Q: The target is the integrase zinc-binding domain-containing protein from Plakobranchidae: MARQAIVNLPASSTKLQDIIACQKTDPELKEVRNYCSLGWPAFMPQNPLLQLYWDNQRYLTMVDDLLLYNDRIVIPREMRLEMLDKLHESHLGITKCRALAQTSIWWPNITSHIEEM

The starting binder is a nanobody, numbered sequentially along its chain: EVQLQESGGGLVQAGGSLRLSCAASGSISSADFMGWYRQAPGKQREVVAVISSGGRINYVDSVKGRFTISRDNAKNTVYLQMNSLKPEDTAVYYCNVIRDSPYYTEEWGKGTLVTVSS

This is the structural model for those sequences.
């Protein structure tokens, strides 16, 4: 559930609105949000960044103007470094950071990106 | 900066095979996306085959069963094995490598020409 995923962030309705606003301006996520509402292209996109989402289209949905991957909040590119920094500040090991992210937030290849920190 | 250099293109008769290589000047093990694209004369560049960092592979329908993309991280090289070549496969083939985090970077090779004669 989207509200449960946000519990592990400094969660507020303001933070959710910031995420929604950034999803709407992110070059790929604004298209992905449209695909969820209007339908996905039948063929693999030429844009490599859109392909990462196209591969996952069956898990991507819109709930209350928020793009989700299953129950996890899709994080716009410009907010990813902030999220990685928050996971790092918790002083958790890589296994626990991966587990926390897998219940709360998502972006393509997030597991690899957590492991690189 | 990672620089990419393709090789293995050339002239081949229909039904033949070629193996393209894309050598990277640095590590590709952390790439979020690696792919092969092609551009035929007078046409737009189109995706051919891709690998994401999770190992997921996708092909354009016209090459499925004939082309195989692979990588060798120890050699920092991406390959495209092209079998059962057809004249419509004639194009300049480009490889690319993308990292999407923490910063976006995108590198393309200069291309290698594949000509398939009938």
């Amino acid at each position: 559930m989207a509200r449960q995923a946000i519990v592990n962030l400094p969660a507020s309705s303001t933070k959710l609105q910031d995420i929604i606003a950034c999803q709407k301006t992110d070059p790929e996520l604004k298209e992905v949000r449209n695909y969820c509402s209007l339908g996905w292209p039948a063929f693999m996109p030429q844009n490599p960044l859109l392909q990462l989402y196209w591969d996952n289209q069956r898990y991507l949905t819109m709930v209350d103007d928020l793009l989700l991957y299953n129950d996890r909040i899709v994080i716009p590119r410009e907010m990813r470094l902030e999220m990685l920094d928050k996971l790092h500040e918790s002083h958790l090991g890589i296994t626990k950071c991966r587990a926390l992210a897998q219940t709360s937030i998502w972006w393509p290849n997030i597991t690899s990106h957590i492991e690189e920190m | 900066e990672v620089q990419l250099q393709e090789s293995g293109g050339g002239l081949v008769q229909a039904g033949g095979s070629l193996r393209l290589s894309c050598a990277a000047s640095g590590s590709i093990s952390s790439a979020d996306f690696m792919g092969w694209y092609r551009q035929a004369p007078g046409k737009q560049r189109e995706v051919v085959a891709v690998i994401s960092s999770g190992g997921r592979i996708n092909y354009v329908d016209s090459v499925k069963g004939r082309f195989t993309i692979s990588r060798d991280n120890a050699k920092n090289t991406v390959y495209l094995q092209m079998n059962s070549l057809k004249p419509e496969d004639t194009a300049v083939y480009y490889c690319n490598v993308i990292r999407d985090s923490p910063y976006y970077t995108e590198e393309w090779g200069k291309g290698t020409l594949v000509t398939v004669s009938s």

A: All structures and binding effects discussed here are computed predictions, not measurements.

Q: What does G54L, in the binder's CDR2, do?

A: It is predicted to weaken binding greatly. Gly54 only grazes the target's Asn109, and with leucine there the model cannot place the nanobody reliably. The loop may need glycine's small size or backbone freedom.

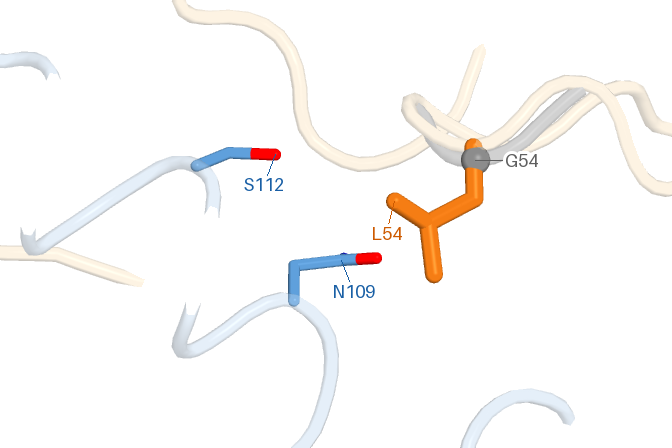
G54L is laid onto the earlier pose, with the old residue gray, the new one orange, and target residues Asn109 and Ser112 blue. The close-ups each come from a single predicted structure, whose polar contacts are dashed; a bond that most other predictions lack is treated as absent in the text.

Q: What if its neighbor changes too, in S53W/G54L?

A: This variant is expected to be a weaker binder than the start, which remains the running best. Ser53 hydrogen-bonds to the target's Asn109, while the new contacts are uncertain. The setback is smaller than with G54L alone, so tryptophan seems to offset some of it, for reasons the contacts don't reveal.

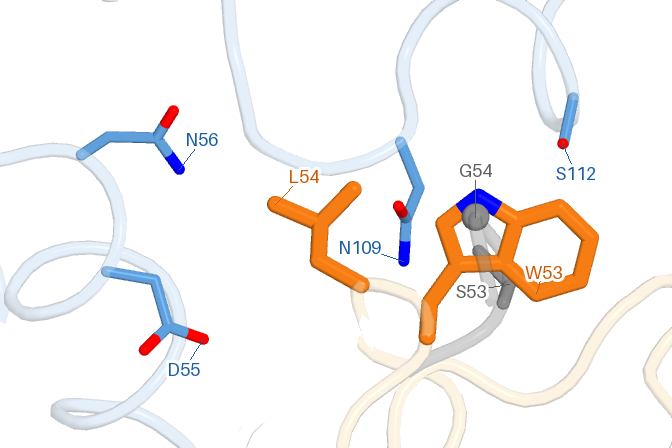
S53W/G54L is shown with target residues Asp55, Asn56, Asn109 and Ser112.

Q: And N58G, further along CDR2?

A: Predicted affinity decreases. Asn58 rests against the target's Met44 and hydrogen-bonds to its Asp55. Glycine has no side chain for either job, which may be why no clear binding arrangement emerges.

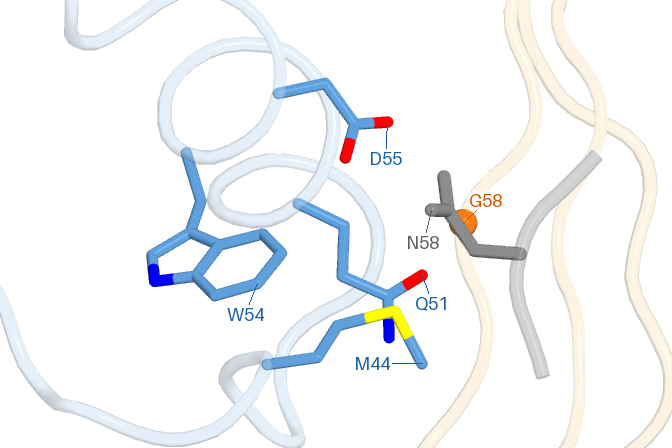
N58G is shown with target residues Met44, Gln51, Trp54 and Asp55.

Q: How does S52M, also in CDR2, fare?

A: It is predicted to strengthen binding and becomes the running best. Serine hardly reaches the target's Leu52, whereas methionine lies against Gln51, Leu52 and Asp55. The longer, flexible, nonpolar side chain probably helps by covering more of that target helix.

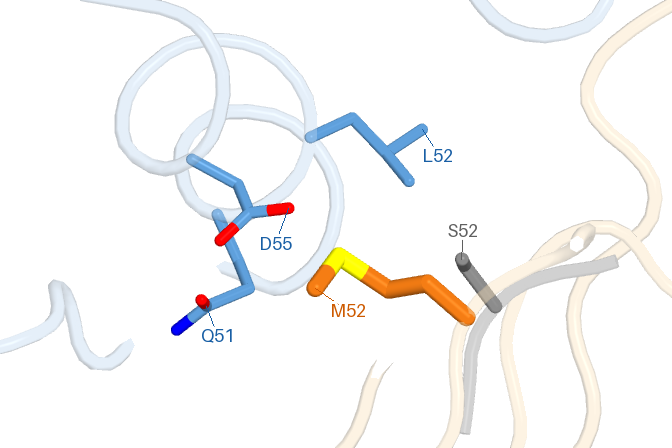
S52M is shown with target residues Gln51, Leu52 and Asp55.

Q: With Met52 in place, what about R56K/D100W, in CDR2 and CDR3?

A: The variant is far less likely to bind, by the model. In the running best, Arg56 forms a salt bridge with the target's Asp55, and Asp100 pairs with its Arg77 and Arg80. Lysine keeps the positive charge with less reach, while tryptophan removes the negative charge altogether. The new complex is too uncertain to show which matters more.

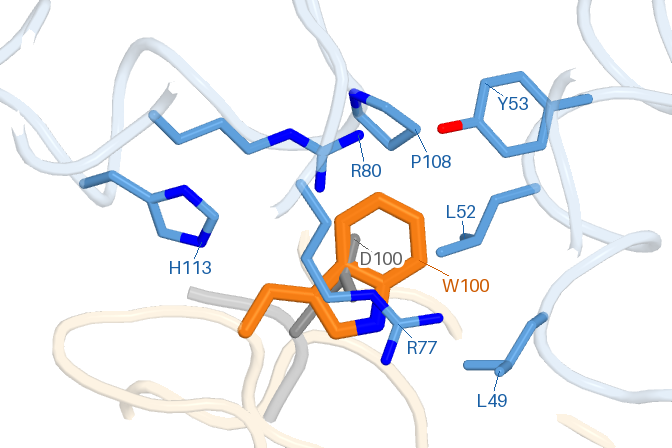
D100W is shown with target residues including Leu49, Arg77 and Arg80.

Q: What happens with D32M/F33W, in CDR1?

A: Predicted affinity decreases sharply, and the nanobody has no dependable placement. Asp32 hydrogen-bonds to the target's Asn109 and His113, and Phe33 sits against its Pro48 and Gln51. Methionine is a poor substitute in those hydrogen bonds and tryptophan may crowd the helix, but the effects cannot be separated.

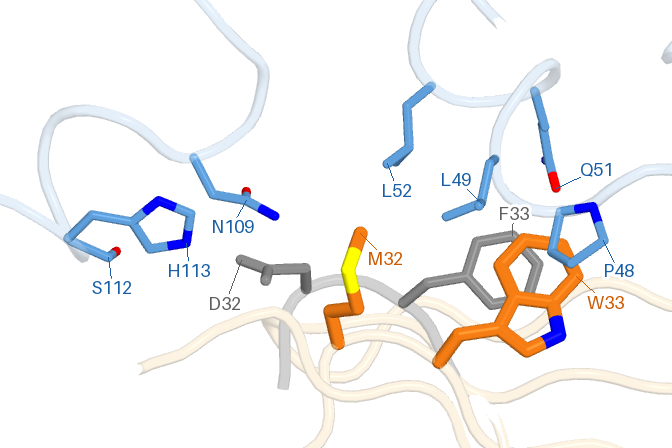
D32M/F33W is shown with target residues including Pro48, Gln51, Asn109 and His113.

Q: And N58V/I98W, in CDR2 and CDR3?

A: This pair is predicted to weaken binding. Val58 loses asparagine's hydrogen bond to the target's Asp55 and only brushes Met44 and Gln51. Ile98 contacts the target's Pro48, but Trp98 meets Leu49 instead. The nanobody shifts, gaining some packing elsewhere while its Asp32 loses hold of Asn109 and His113. The added packing apparently fails to repay the lost polar contacts.

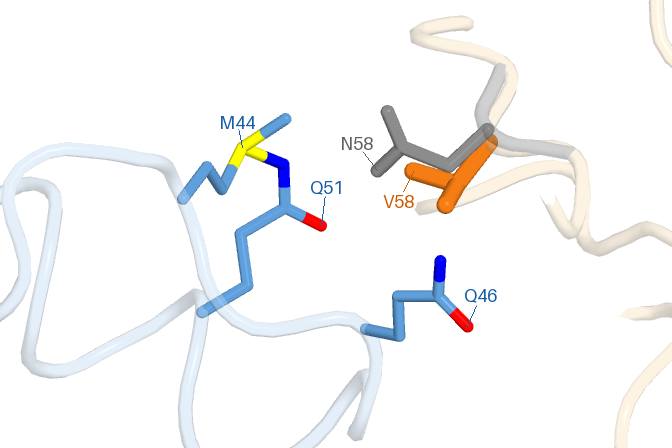
N58V is shown with target residues Met44, Gln46 and Gln51, with the old binder laid onto the new pose.

Q: What does M52N/S101G do in those same loops?

A: A weaker binder is expected, with its position on the target unresolved. Met52 covers the target's Gln51, Leu52 and Asp55, and Ser101 leans on its His113. Both replacements are shorter, so either could cost packing.

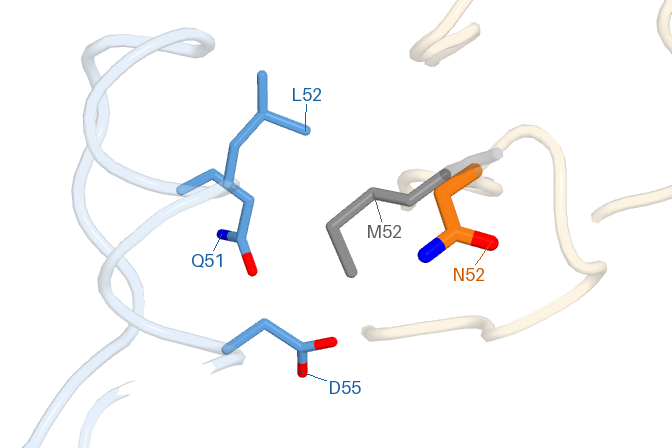
M52N is laid onto the earlier pose beside target residues Gln51, Leu52 and Asp55.

Q: How about N58D/P102V?

A: Predicted affinity is essentially unchanged, so the running best still carries only S52M. Asp58 keeps the contact with the target's Met44 but loses the hydrogen bond to Asp55. In CDR3, Pro102 skims the target's Leu81 and Leu84, whereas valine packs against both and Arg80. The neighboring binder backbone also gains hydrogen bonds to Arg80. Gains and losses may cancel.

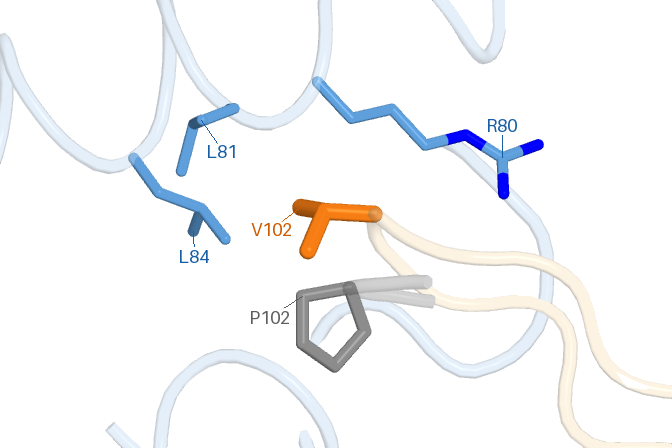
P102V is shown with target residues Arg80, Leu81 and Leu84.

Q: What comes of S53T/R56Y, both in CDR2?

A: The model rates it much less likely to bind and settles on no trustworthy arrangement. Tyrosine cannot reproduce Arg56's salt bridge to the target's Asp55, and threonine's extra methyl might disturb the hydrogen bond from Ser53 to the target's Asn109. Either could be responsible.

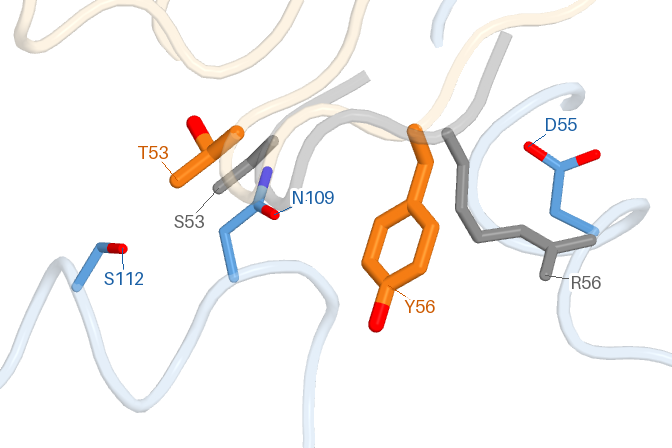
S53T/R56Y is shown with target residues Asp55, Asn109 and Ser112.

Q: And V50Y/D100W, in CDR2 and CDR3?

A: It is predicted to weaken binding severely, leaving the new contacts unknown. Val50 lightly touches the target's Met44 and Gln51, where tyrosine may not fit. Tryptophan again removes the charge that pairs Asp100 with the target's Arg77 and Arg80.

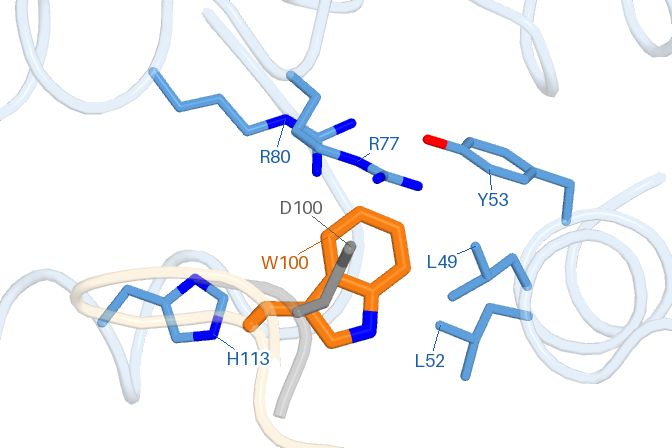
D100W is shown with target residues including Arg77, Arg80 and His113.

Q: What about R56M/N96W, again spanning CDR2 and CDR3?

A: This is expected to be a much weaker binder, and the model cannot say where it sits. Methionine lacks Arg56's charge for the target's Asp55, and tryptophan adds bulk where Asn96 just reaches the target's Pro48. Every Arg56 replacement so far fares badly, though always alongside another mutation.

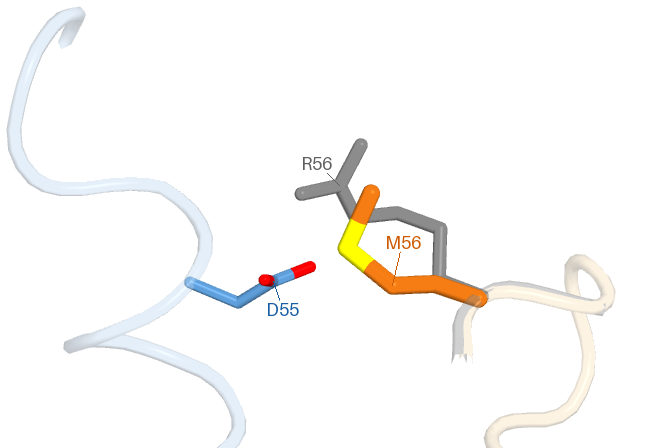
R56M is laid onto the earlier pose beside the target's Asp55.

Q: How does F33Y/V50A, in CDR1 and CDR2, turn out?

A: Predicted affinity increases greatly, and both mutations join S52M in the running best. Tyr33 keeps phenylalanine's packing against the target's Pro48 and Gln51 and adds a hydrogen bond to Gln51. Ala50 retains a faint contact with Gln51 but no longer reaches Met44. The new hydroxyl may help, and alanine may make room for it, but neither can be credited alone.

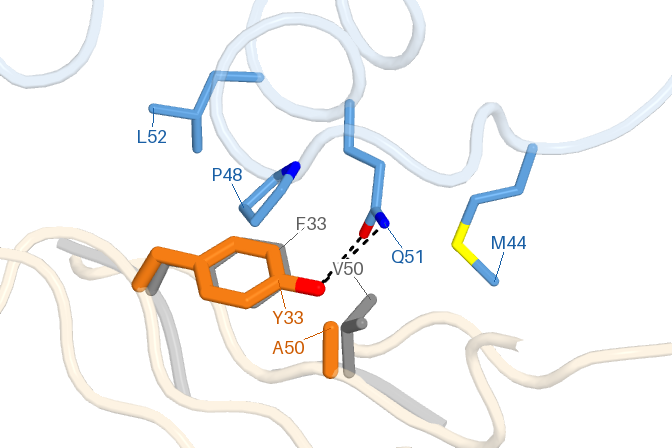
F33Y/V50A is shown with target residues Met44, Pro48, Gln51 and Leu52.

Q: From there, what does I98R/P102A do in CDR3?

A: It is predicted to weaken binding greatly. The contacts don't explain this: Arg98 keeps isoleucine's contact with the target's Pro48 and adds Leu49, while Ala102 packs against Arg80 and Leu81 where proline only grazes Leu81. A charge on a nonpolar patch, or a loop loosened by losing proline, might be the cost.

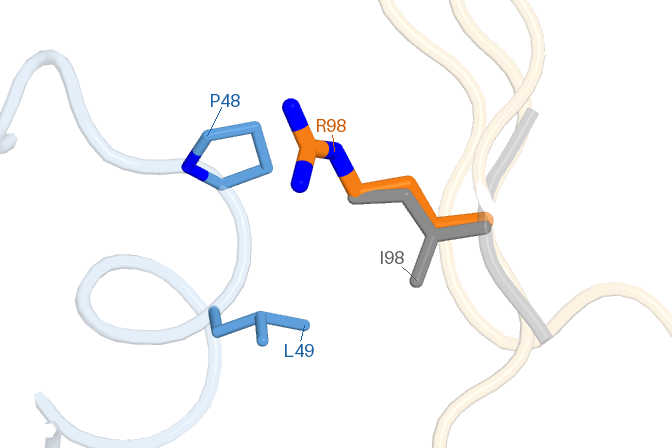
I98R is shown with target residues Pro48 and Leu49.

Q: What if two binder aspartates change, in D32L/D100W?

A: Binding is less likely, by the model. Leu32 lies against the target's Leu52 and Asn109 but gives up the hydrogen bonds to Asn109 and His113. Trp100 trades the salt bridges with the target's Arg77 and Arg80 for packing against Leu81 and His113. Even with some new contacts elsewhere in CDR3, nonpolar bulk seems a poor exchange for these polar pairings.

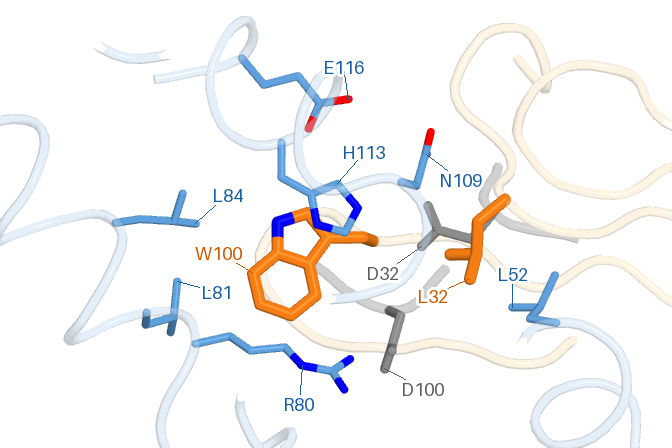
D32L/D100W is shown with target residues including Leu52, Arg80, Leu81, Asn109 and His113.

Q: And Y33G/M52T, in CDR1 and CDR2?

A: It is expected to be a stronger binder and becomes the running best, with Ala50 retained. Thr52 keeps methionine's packing against the target's Gln51 and Leu52 and adds a hydrogen bond to Asp55, a role that suits a side chain with both a methyl and a hydroxyl. Gly33 loses tyrosine's contacts with Pro48 and Gln51 and makes no lasting ones itself. The ring is therefore dispensable in this setting, though each mutation's share is unknown.

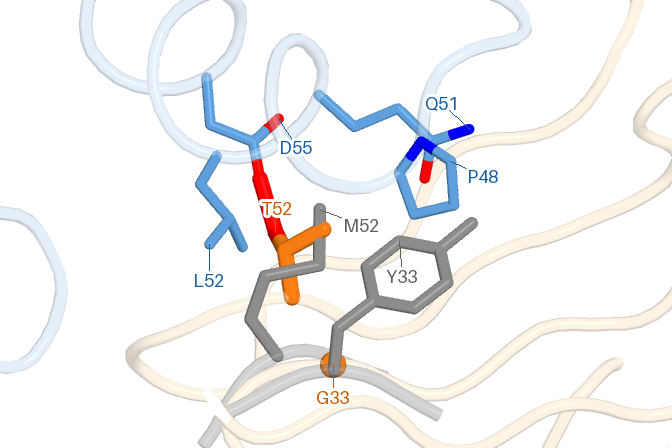
Y33G/M52T is shown with target residues Pro48, Gln51, Leu52 and Asp55.

Q: What is the effect of D32H/Y104V, in CDR1 and CDR3?

A: Predicted affinity decreases steeply, and no convincing complex emerges. Asp32 hydrogen-bonds to the target's Asn109 and His113, while Tyr104 covers its Leu49. Histidine may disrupt that polar network, and valine may be too short to reach the leucine.

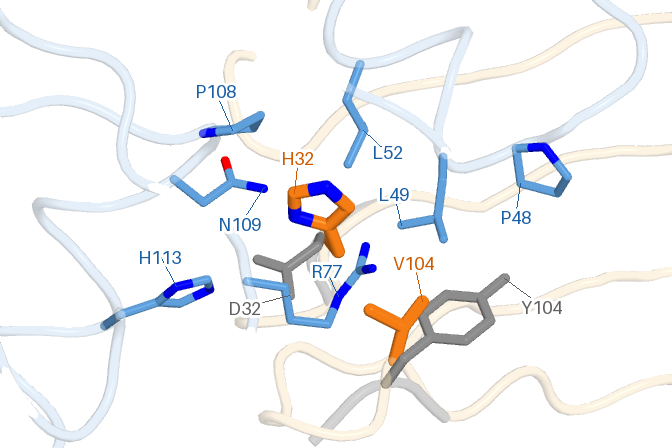
D32H/Y104V is laid onto the earlier pose beside target residues including Leu49, Asn109 and His113.

Q: How about R99S, in CDR3?

A: By the model, this variant is far less likely to bind. Arg99 forms a salt bridge with the target's Glu116, which a short, neutral serine cannot make. The new geometry is uncertain, but as a lone mutation it suggests that this charge pair matters.

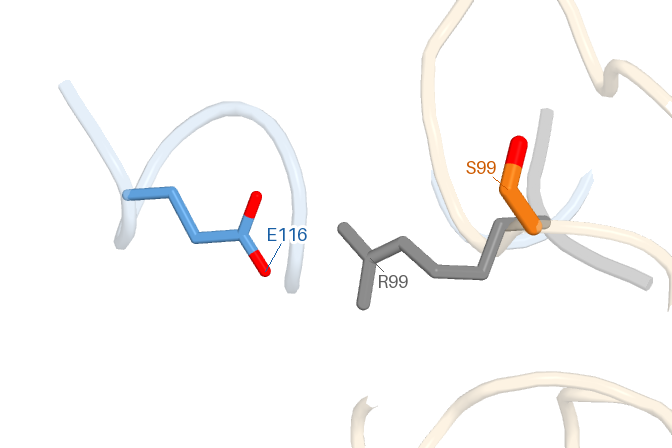
R99S is shown with the target's Glu116.

Q: And S53G, in CDR2?

A: A much weaker binder is expected, with no reliable placement. In the running best, Ser53 only brushes the target's Leu52, Asn56 and Asn109, so its contacts hardly explain the drop. Glycine may make the loop too flexible.

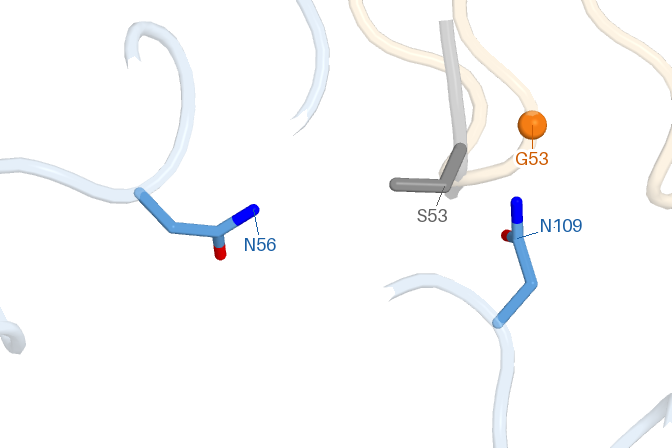
S53G is laid onto the earlier pose beside target residues Asn56 and Asn109.

Q: Which design is best overall?

A: The one carrying F33G/V50A/S52T relative to the start. It is predicted to bind much more strongly than the starting nanobody, with moderate confidence in the modelled interface.

Its sequence is: EVQLQESGGGLVQAGGSLRLSCAASGSISSADGMGWYRQAPGKQREVVAAITSGGRINYVDSVKGRFTISRDNAKNTVYLQMNSLKPEDTAVYYCNVIRDSPYYTEEWGKGTLVTVSS

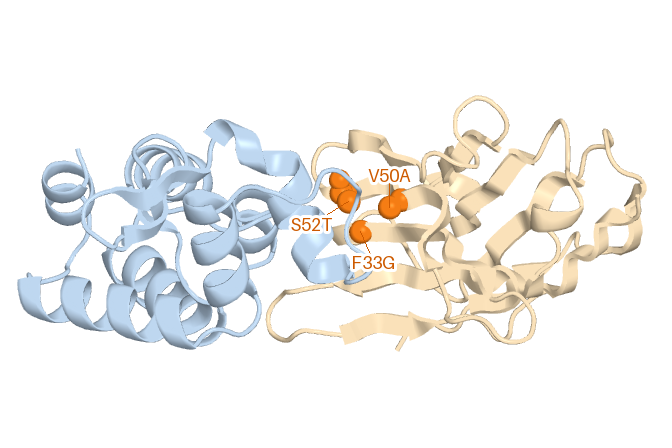
The whole final complex is shown with the target pale blue, the binder pale orange, and the side chains that differ from the start as orange spheres.

Q: What does this target want from a binder?

A: The predictions favor matched polar partners around modest nonpolar packing. In CDR3, that means positive Arg99 for the target's Glu116 and negative Asp100 for its Arg77 and Arg80. In CDR1, Asp32 supplies hydrogen bonds to the target's Asn109 and His113. In CDR2, Thr52 and Asn58 combine packing with hydrogen bonds to the target's Asp55, which Arg56 also contacts.

Nonpolar contact comes from framework Val47 on the target's Met44, Ile98 on its Pro48, and Tyr104 on its Leu49. Alongside a small Ala50, the binder does well with Tyr33 and Met52, and better with Gly33 and Thr52.

The predictions disfavor leucine at binder position 54, glycine at 53 or 58, and serine at 99. They also argue against trading the charges at 32, 56 and 100 for hydrophobic bulk, although that evidence comes only from paired mutations.